User: The target is the DUF86 domain-containing protein from Actinomyces.

Target sequence: MTPTSRTPLELIDEALYHFEAAQAYAQRDITDPMTLDAISLRLAAGIEAFGALPPRLRDEAAQGEWHLLRGMRNRIAHGYLQVDPTIVSATVQRDVPALVATLRSLHQRLSSN

Starting minibinder: SALEQAGDALWQAEMLVKHNADPRKVVKYLKKLAKFMKDNPEIKKLADKMIKILSKNMKKSLYKKVKPYLKEAVELYEALQ

Structure prediction before any mutation:
Amino acid sequence: MTPTSRTPLELIDEALYHFEAAQAYAQRDITDPMTLDAISLRLAAGIEAFGALPPRLRDEAAQGEWHLLRGMRNRIAHGYLQVDPTIVSATVQRDVPALVATLRSLHQRLSSN
Amino acid sequence: SALEQAGDALWQAEMLVKHNADPRKVVKYLKKLAKFMKDNPEIKKLADKMIKILSKNMKKSLYKKVKPYLKEAVELYEALQ
């Protein structure tokens, strides 16, 4: 806890924590606005941690789509912007599982003997 | 601002295309993009082109034709930032 910056492994753990929470919330009624708001906040927190990864790792793990994740985080962070609910639900249902799998693989690579 | 509104419209269109969403939703955001970029003819022309392509029959199969123009619009928009 001495450094002022988070390590890549710490960032991956943070991102996984939030993305997996979003996936758990998605087991509820995904058409419910309160559920979508909770998912959105978890997505934004996960993307914040993901975005702080060294650019090479971040861009590799995002498979060239980092700008889309960044855009989602930025829109959720701005209180006045609307994100289409179908984008929120599709992100957590279709994009997050692949992203979680990639982050787990990267975590294994970085922490392996 | 018009630039911020254009950026939002472009992002929403890009995400909807990525998720193979209803083309009518994509056209809605492309029309917003064209409106907010009326003074940027390169981006406006790309938005109008994509609208024309999708308006032919509103089928998701047209997204393969739209994606190169969408990529170019994103690149031009990011160059404005």

Reply: All structures and binding effects here are computed predictions, not experimental findings.

User: Binder H19, in helix 1, rests against target A90 and D95, hydrogen-bonding to D95 and, through its own backbone, to R94. Would H19W be a gain or a loss for binding?

Reply: A predicted loss. Tryptophan lies against target A90, R94 and D95, but the hydrogen bonds disappear, as does binder K18's packing against target E65. The larger ring probably cannot make up for histidine's polar contacts.

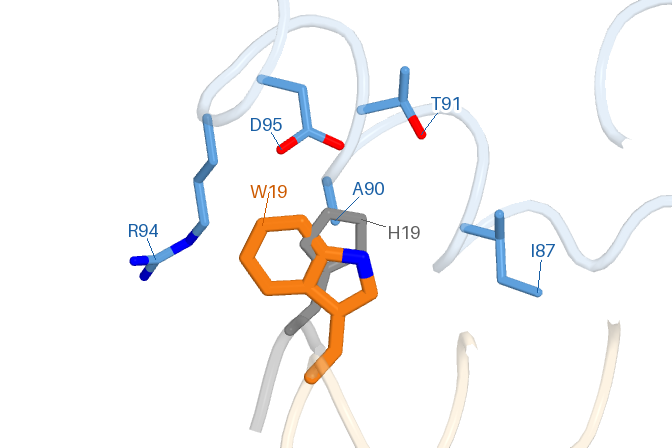
Binder H19W beside target I87, A90, T91, R94 and D95, with the old side chain gray, the new one orange and target residues blue. Throughout, dashed lines are the polar contacts of just the one model drawn; the discussion ignores those that don't recur across predictions.

User: Binder M15, in helix 1, touches target L68 and I87. Is M15Q expected to enhance or reduce affinity?

Reply: It is expected to do neither. Glutamine reaches the same residues, suggesting that a flexible side chain of similar size serves even with a polar tip.

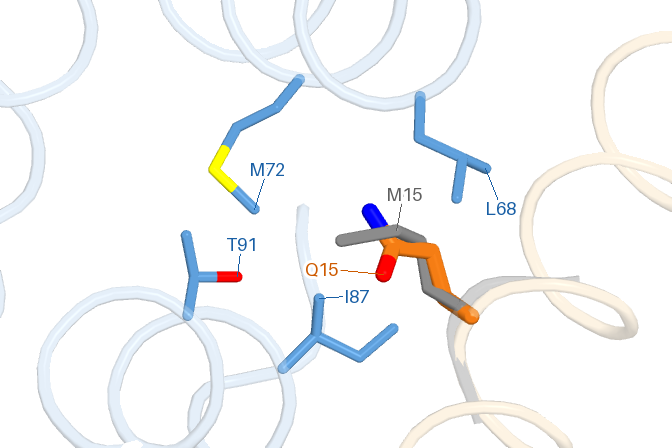
Binder M15Q with target L68, M72, I87 and T91.

User: Binder W11, in helix 1, nestles among target L68, G71, M72, R75, V83 and I87, and hydrogen-bonds to the L68 backbone. Is W11Y likely to harm binding?

Reply: Yes, it is predicted to be harmful. Tyrosine loses the hydrogen bond and the contacts with target V83 and I87, though binder D8 gains packing against target R75. The smaller ring seems unable to span the site or replace the indole NH.

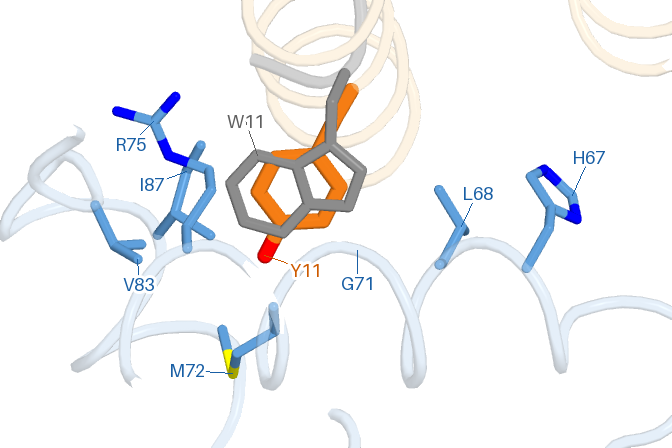
Binder W11Y with target L68, G71, M72, R75, V83 and I87.

User: Binder E4, in helix 1, has no lasting target contact. True or false: with E4L, the binder no longer binds as well as the current lead.

Reply: False; predicted binding is about the same. Leucine only grazes target Y80, and binder D8 now meets target L81, apparently too little to matter.

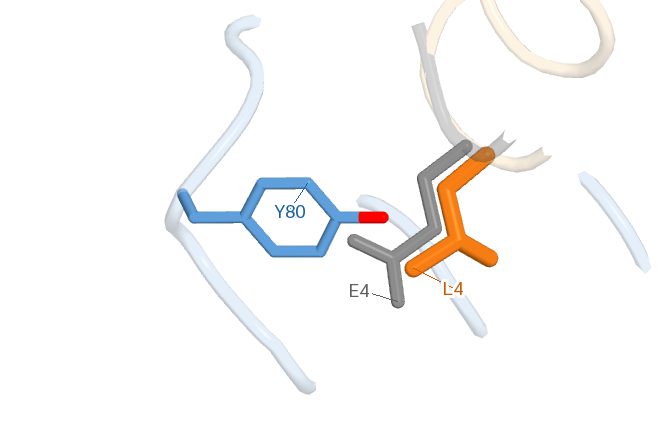
Binder E4L with target Y80.

User: Back to binder M15, which sits against target L68 and I87. Tell me plainly whether M15Y helps or harms.

Reply: It harms predicted binding. Tyrosine keeps those contacts, adds target M72 and hydrogen-bonds to target T91, so the contacts alone don't explain it. Since glutamine is tolerated, the rigid, bulky ring may fit poorly.

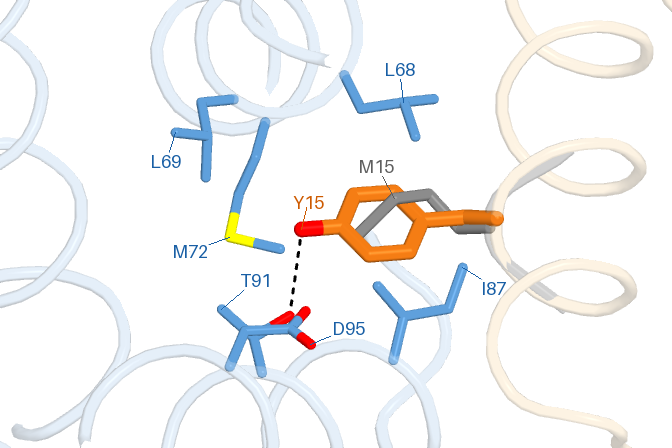
Binder M15Y with target L68, M72, I87 and T91.

User: Binder E14, in helix 1, touches target H67 and L68 and hydrogen-bonds to H67. Real talk, is E14Y bad news for binding?

Reply: No, the prediction is neutral. Tyrosine keeps target L68 but loses H67. Elsewhere, binder K18 shifts its packing from target E65 to L68, binder W11 loses packing with L68, and binder E78 loses its salt bridge to target R70. Binder D8 and L16 pick up target L81 and T86, respectively. These changes may cancel out.

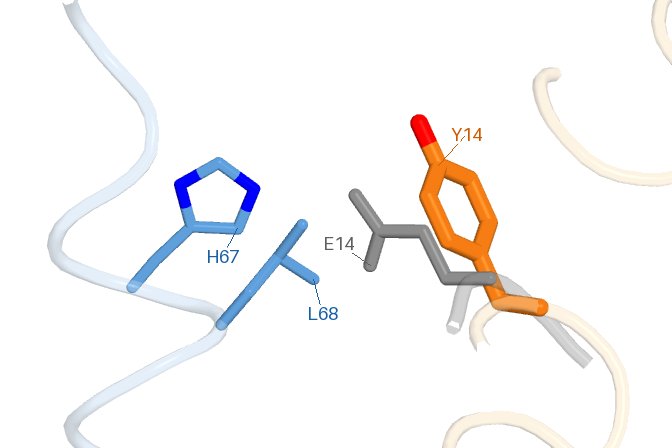
Binder E14Y with target H67 and L68.

User: Binder E78, in helix 4, forms that salt bridge with target R70. Would E78S be a gain or a loss?

Reply: Neither one, as modelled. Serine makes no lasting target contact, so the bridge seems dispensable. The starting design is still the current lead.

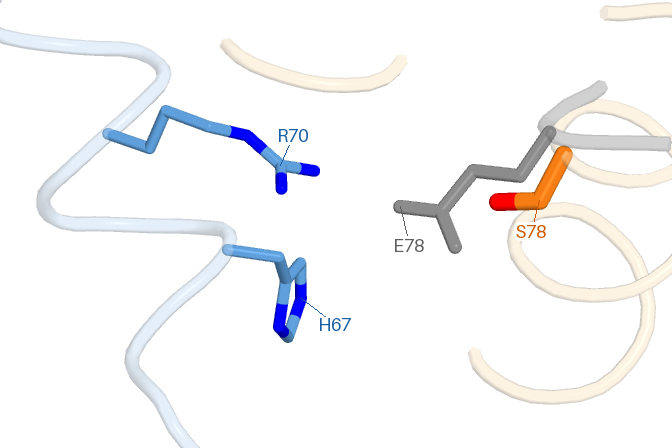
Binder E78S with target H67 and R70.

User: Binder A9, in helix 1, has no stable contact with the target. Is A9G expected to be affinity-enhancing or affinity-reducing?

Reply: Expected to be enhancing, and this mutant becomes the current lead. Glycine has no stable contact either, but binder D8 now meets target L81, and binder L16 meets target T86. Removing the methyl group might let the helix settle differently, although glycine usually destabilizes helices. The same contacts appear with the neutral E14Y, so the cause is unclear.

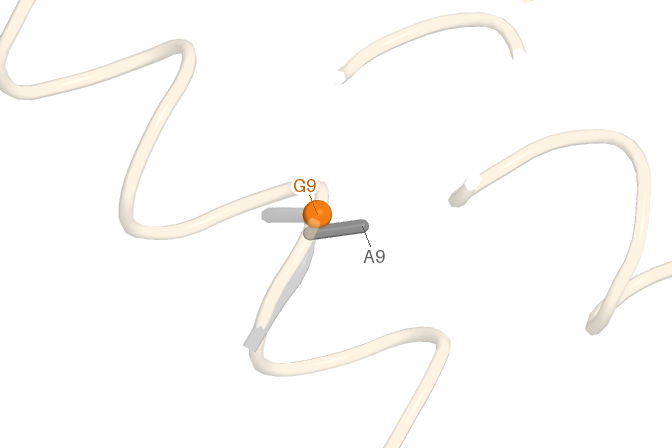
Binder A9G, with no target residue close enough to draw.

User: Binder K25, in helix 2, forms a salt bridge with target D84 and a hydrogen bond with T86. Is K25R likely to be harmful?

Reply: Yes, the predictions point to harm. Arginine keeps both interactions and presses against target T86, while binder L16 loses its contact there. The broader charged group may crowd its neighbor.

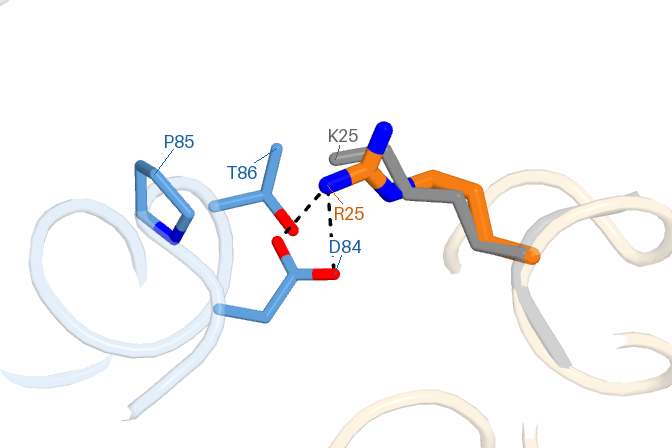
Binder K25R with target D84, P85 and T86.

User: Binder M58 lies in a loop and doesn't engage the target. True or false: the M58L mutant binds less well than the current lead.

Reply: False; it is predicted to bind about as well. Leucine also stays off the interface, which probably explains the tolerance.

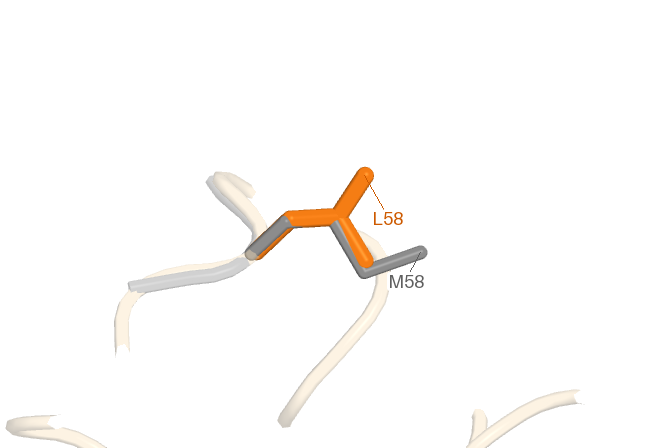
Binder M58L, with no target residue near enough to show.

User: Binder N40 is another loop residue without a target partner. Plainly, does N40D help or harm?

Reply: Neither, really, by prediction. Aspartate finds no partner either, so its added charge presumably goes unused.

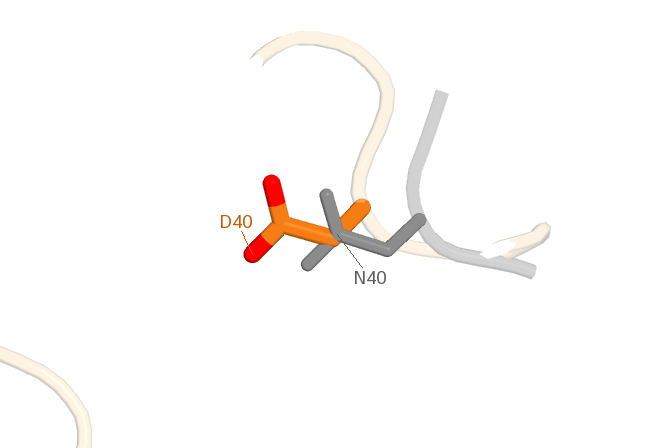
Binder N40D, with no target residue within drawing range.

User: Binder K67, in helix 4, makes no persistent target contact. Real talk, is K67R bad news?

Reply: No, it's neutral news for computed binding. Arginine keeps the charge and stays out of the interface, so the target likely senses little difference.

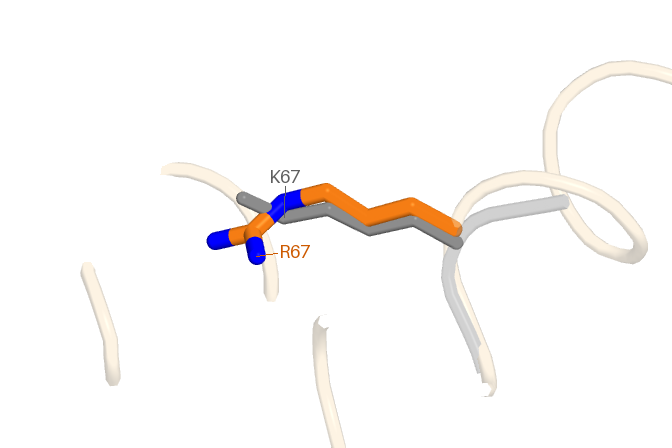
Binder K67R, with no target residue close enough to appear.

User: Returning to binder E14, with its hydrogen bond to target H67 and packing against H67 and L68, would E14S be a gain or a loss?

Reply: A predicted loss. Serine loses target H67 and only brushes L68. Tyrosine also gives up H67, at no cost in the starting design, so having enough side chain to cover L68 probably matters more than the hydrogen bond.

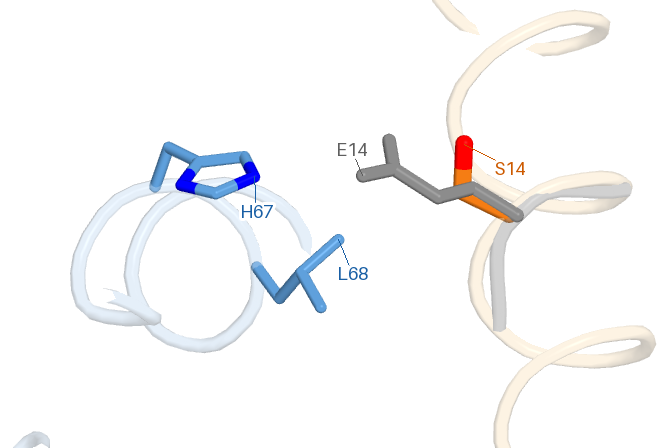
Binder E14S with target H67 and L68.

User: Binder K18, in helix 1, lies along target E65 and forms salt bridges with E65 and D95. Is K18A expected to enhance or reduce affinity?

Reply: Expected to reduce it greatly. Alanine holds no lasting contact with the target. Lysine's reach and positive charge appear to anchor the helix between these acidic residues.

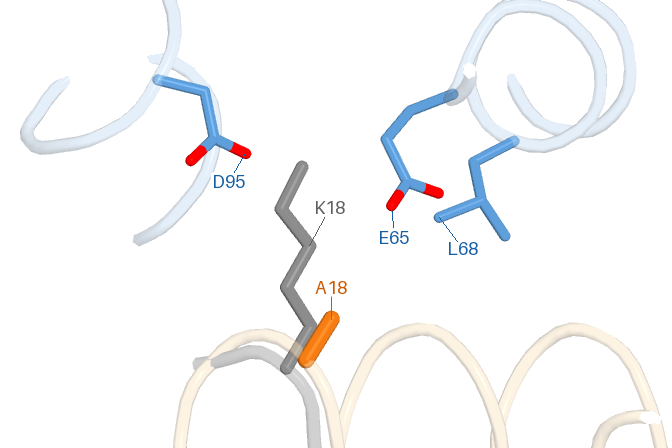
Binder K18A with target E65, L68 and D95.

User: Binder D8, in helix 1, forms a salt bridge with target R75 and touches L81. Is D8E likely to harm binding?

Reply: Yes, harm is predicted. Glutamate keeps the bridge and leans on target R75 and Q82 instead of L81. Binder L16 and H19 lose packing with target T86 and R94, respectively, and binder Y29 loses its hydrogen bond to target D84. The extra length may nudge the binder out of position.

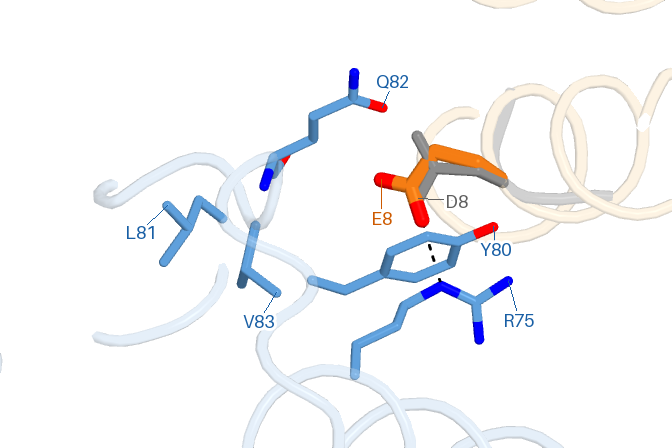
Binder D8E with target R75, Y80, L81, Q82 and V83.

User: Binder Y29, in helix 2, rests on target D84 and hydrogen-bonds to it. True or false: the Y29R mutant binds less well than the current lead.

Reply: False; it is predicted to bind better and becomes the current lead. Arginine only skims target D84. Binder Q12 gains contact with target V83, and binder H19 shifts its packing from target R94 to T91, while binder D8 and L16 let go of target L81 and T86. Positive charge near D84 or a small repositioning may help, but the contacts don't settle it.

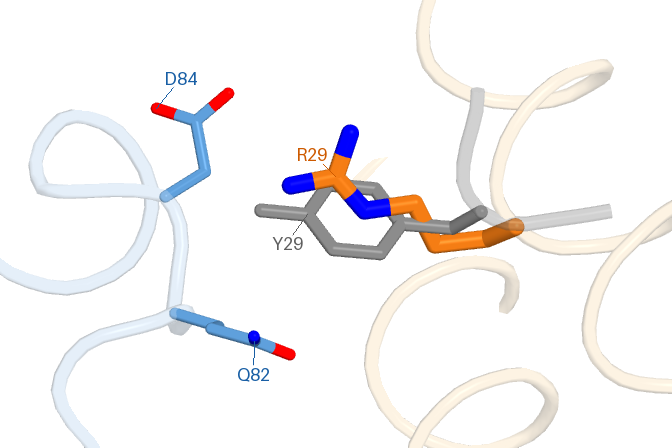
Binder Y29R with target Q82 and D84.

User: Which design comes out best overall?

Reply: The one carrying A9G and Y29R. It is predicted to bind far better than the start, and its interface is modelled with confidence.

Final sequence: SALEQAGDGLWQAEMLVKHNADPRKVVKRLKKLAKFMKDNPEIKKLADKMIKILSKNMKKSLYKKVKPYLKEAVELYEALQ

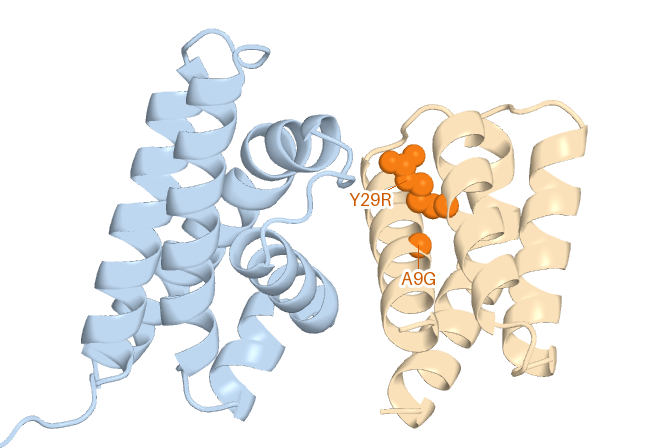
The whole final complex, with the target pale blue, the binder pale orange and the substitutions A9G and Y29R as orange spheres.

User: What does this target want from a binder?

Reply: The predictions favor an interface carried by binder helix 1. The clearest preference is for K18, a long, positive side chain between target E65 and D95. Binder W11 supplies a broad ring and a hydrogen bond to the target L68 backbone, binder H19 a compact polar partner for target D95, and binder D8 a short acid for target R75. Binder position 14 appears to need enough bulk to cover target L68, and position 15 a flexible chain against target L68 and I87.

Around that core, the predictions favor lysine at binder position 25, beside target D84, with glycine at 9 and arginine at 29, though the reasons for those two remain uncertain. The substitutions tried at binder positions 4, 40, 58, 67 and 78 make little difference. The predictions argue against trimming binder residues 11, 14 or 18, and against enlarging 8, 15, 19 or 25, even where the charge is kept or new contacts form.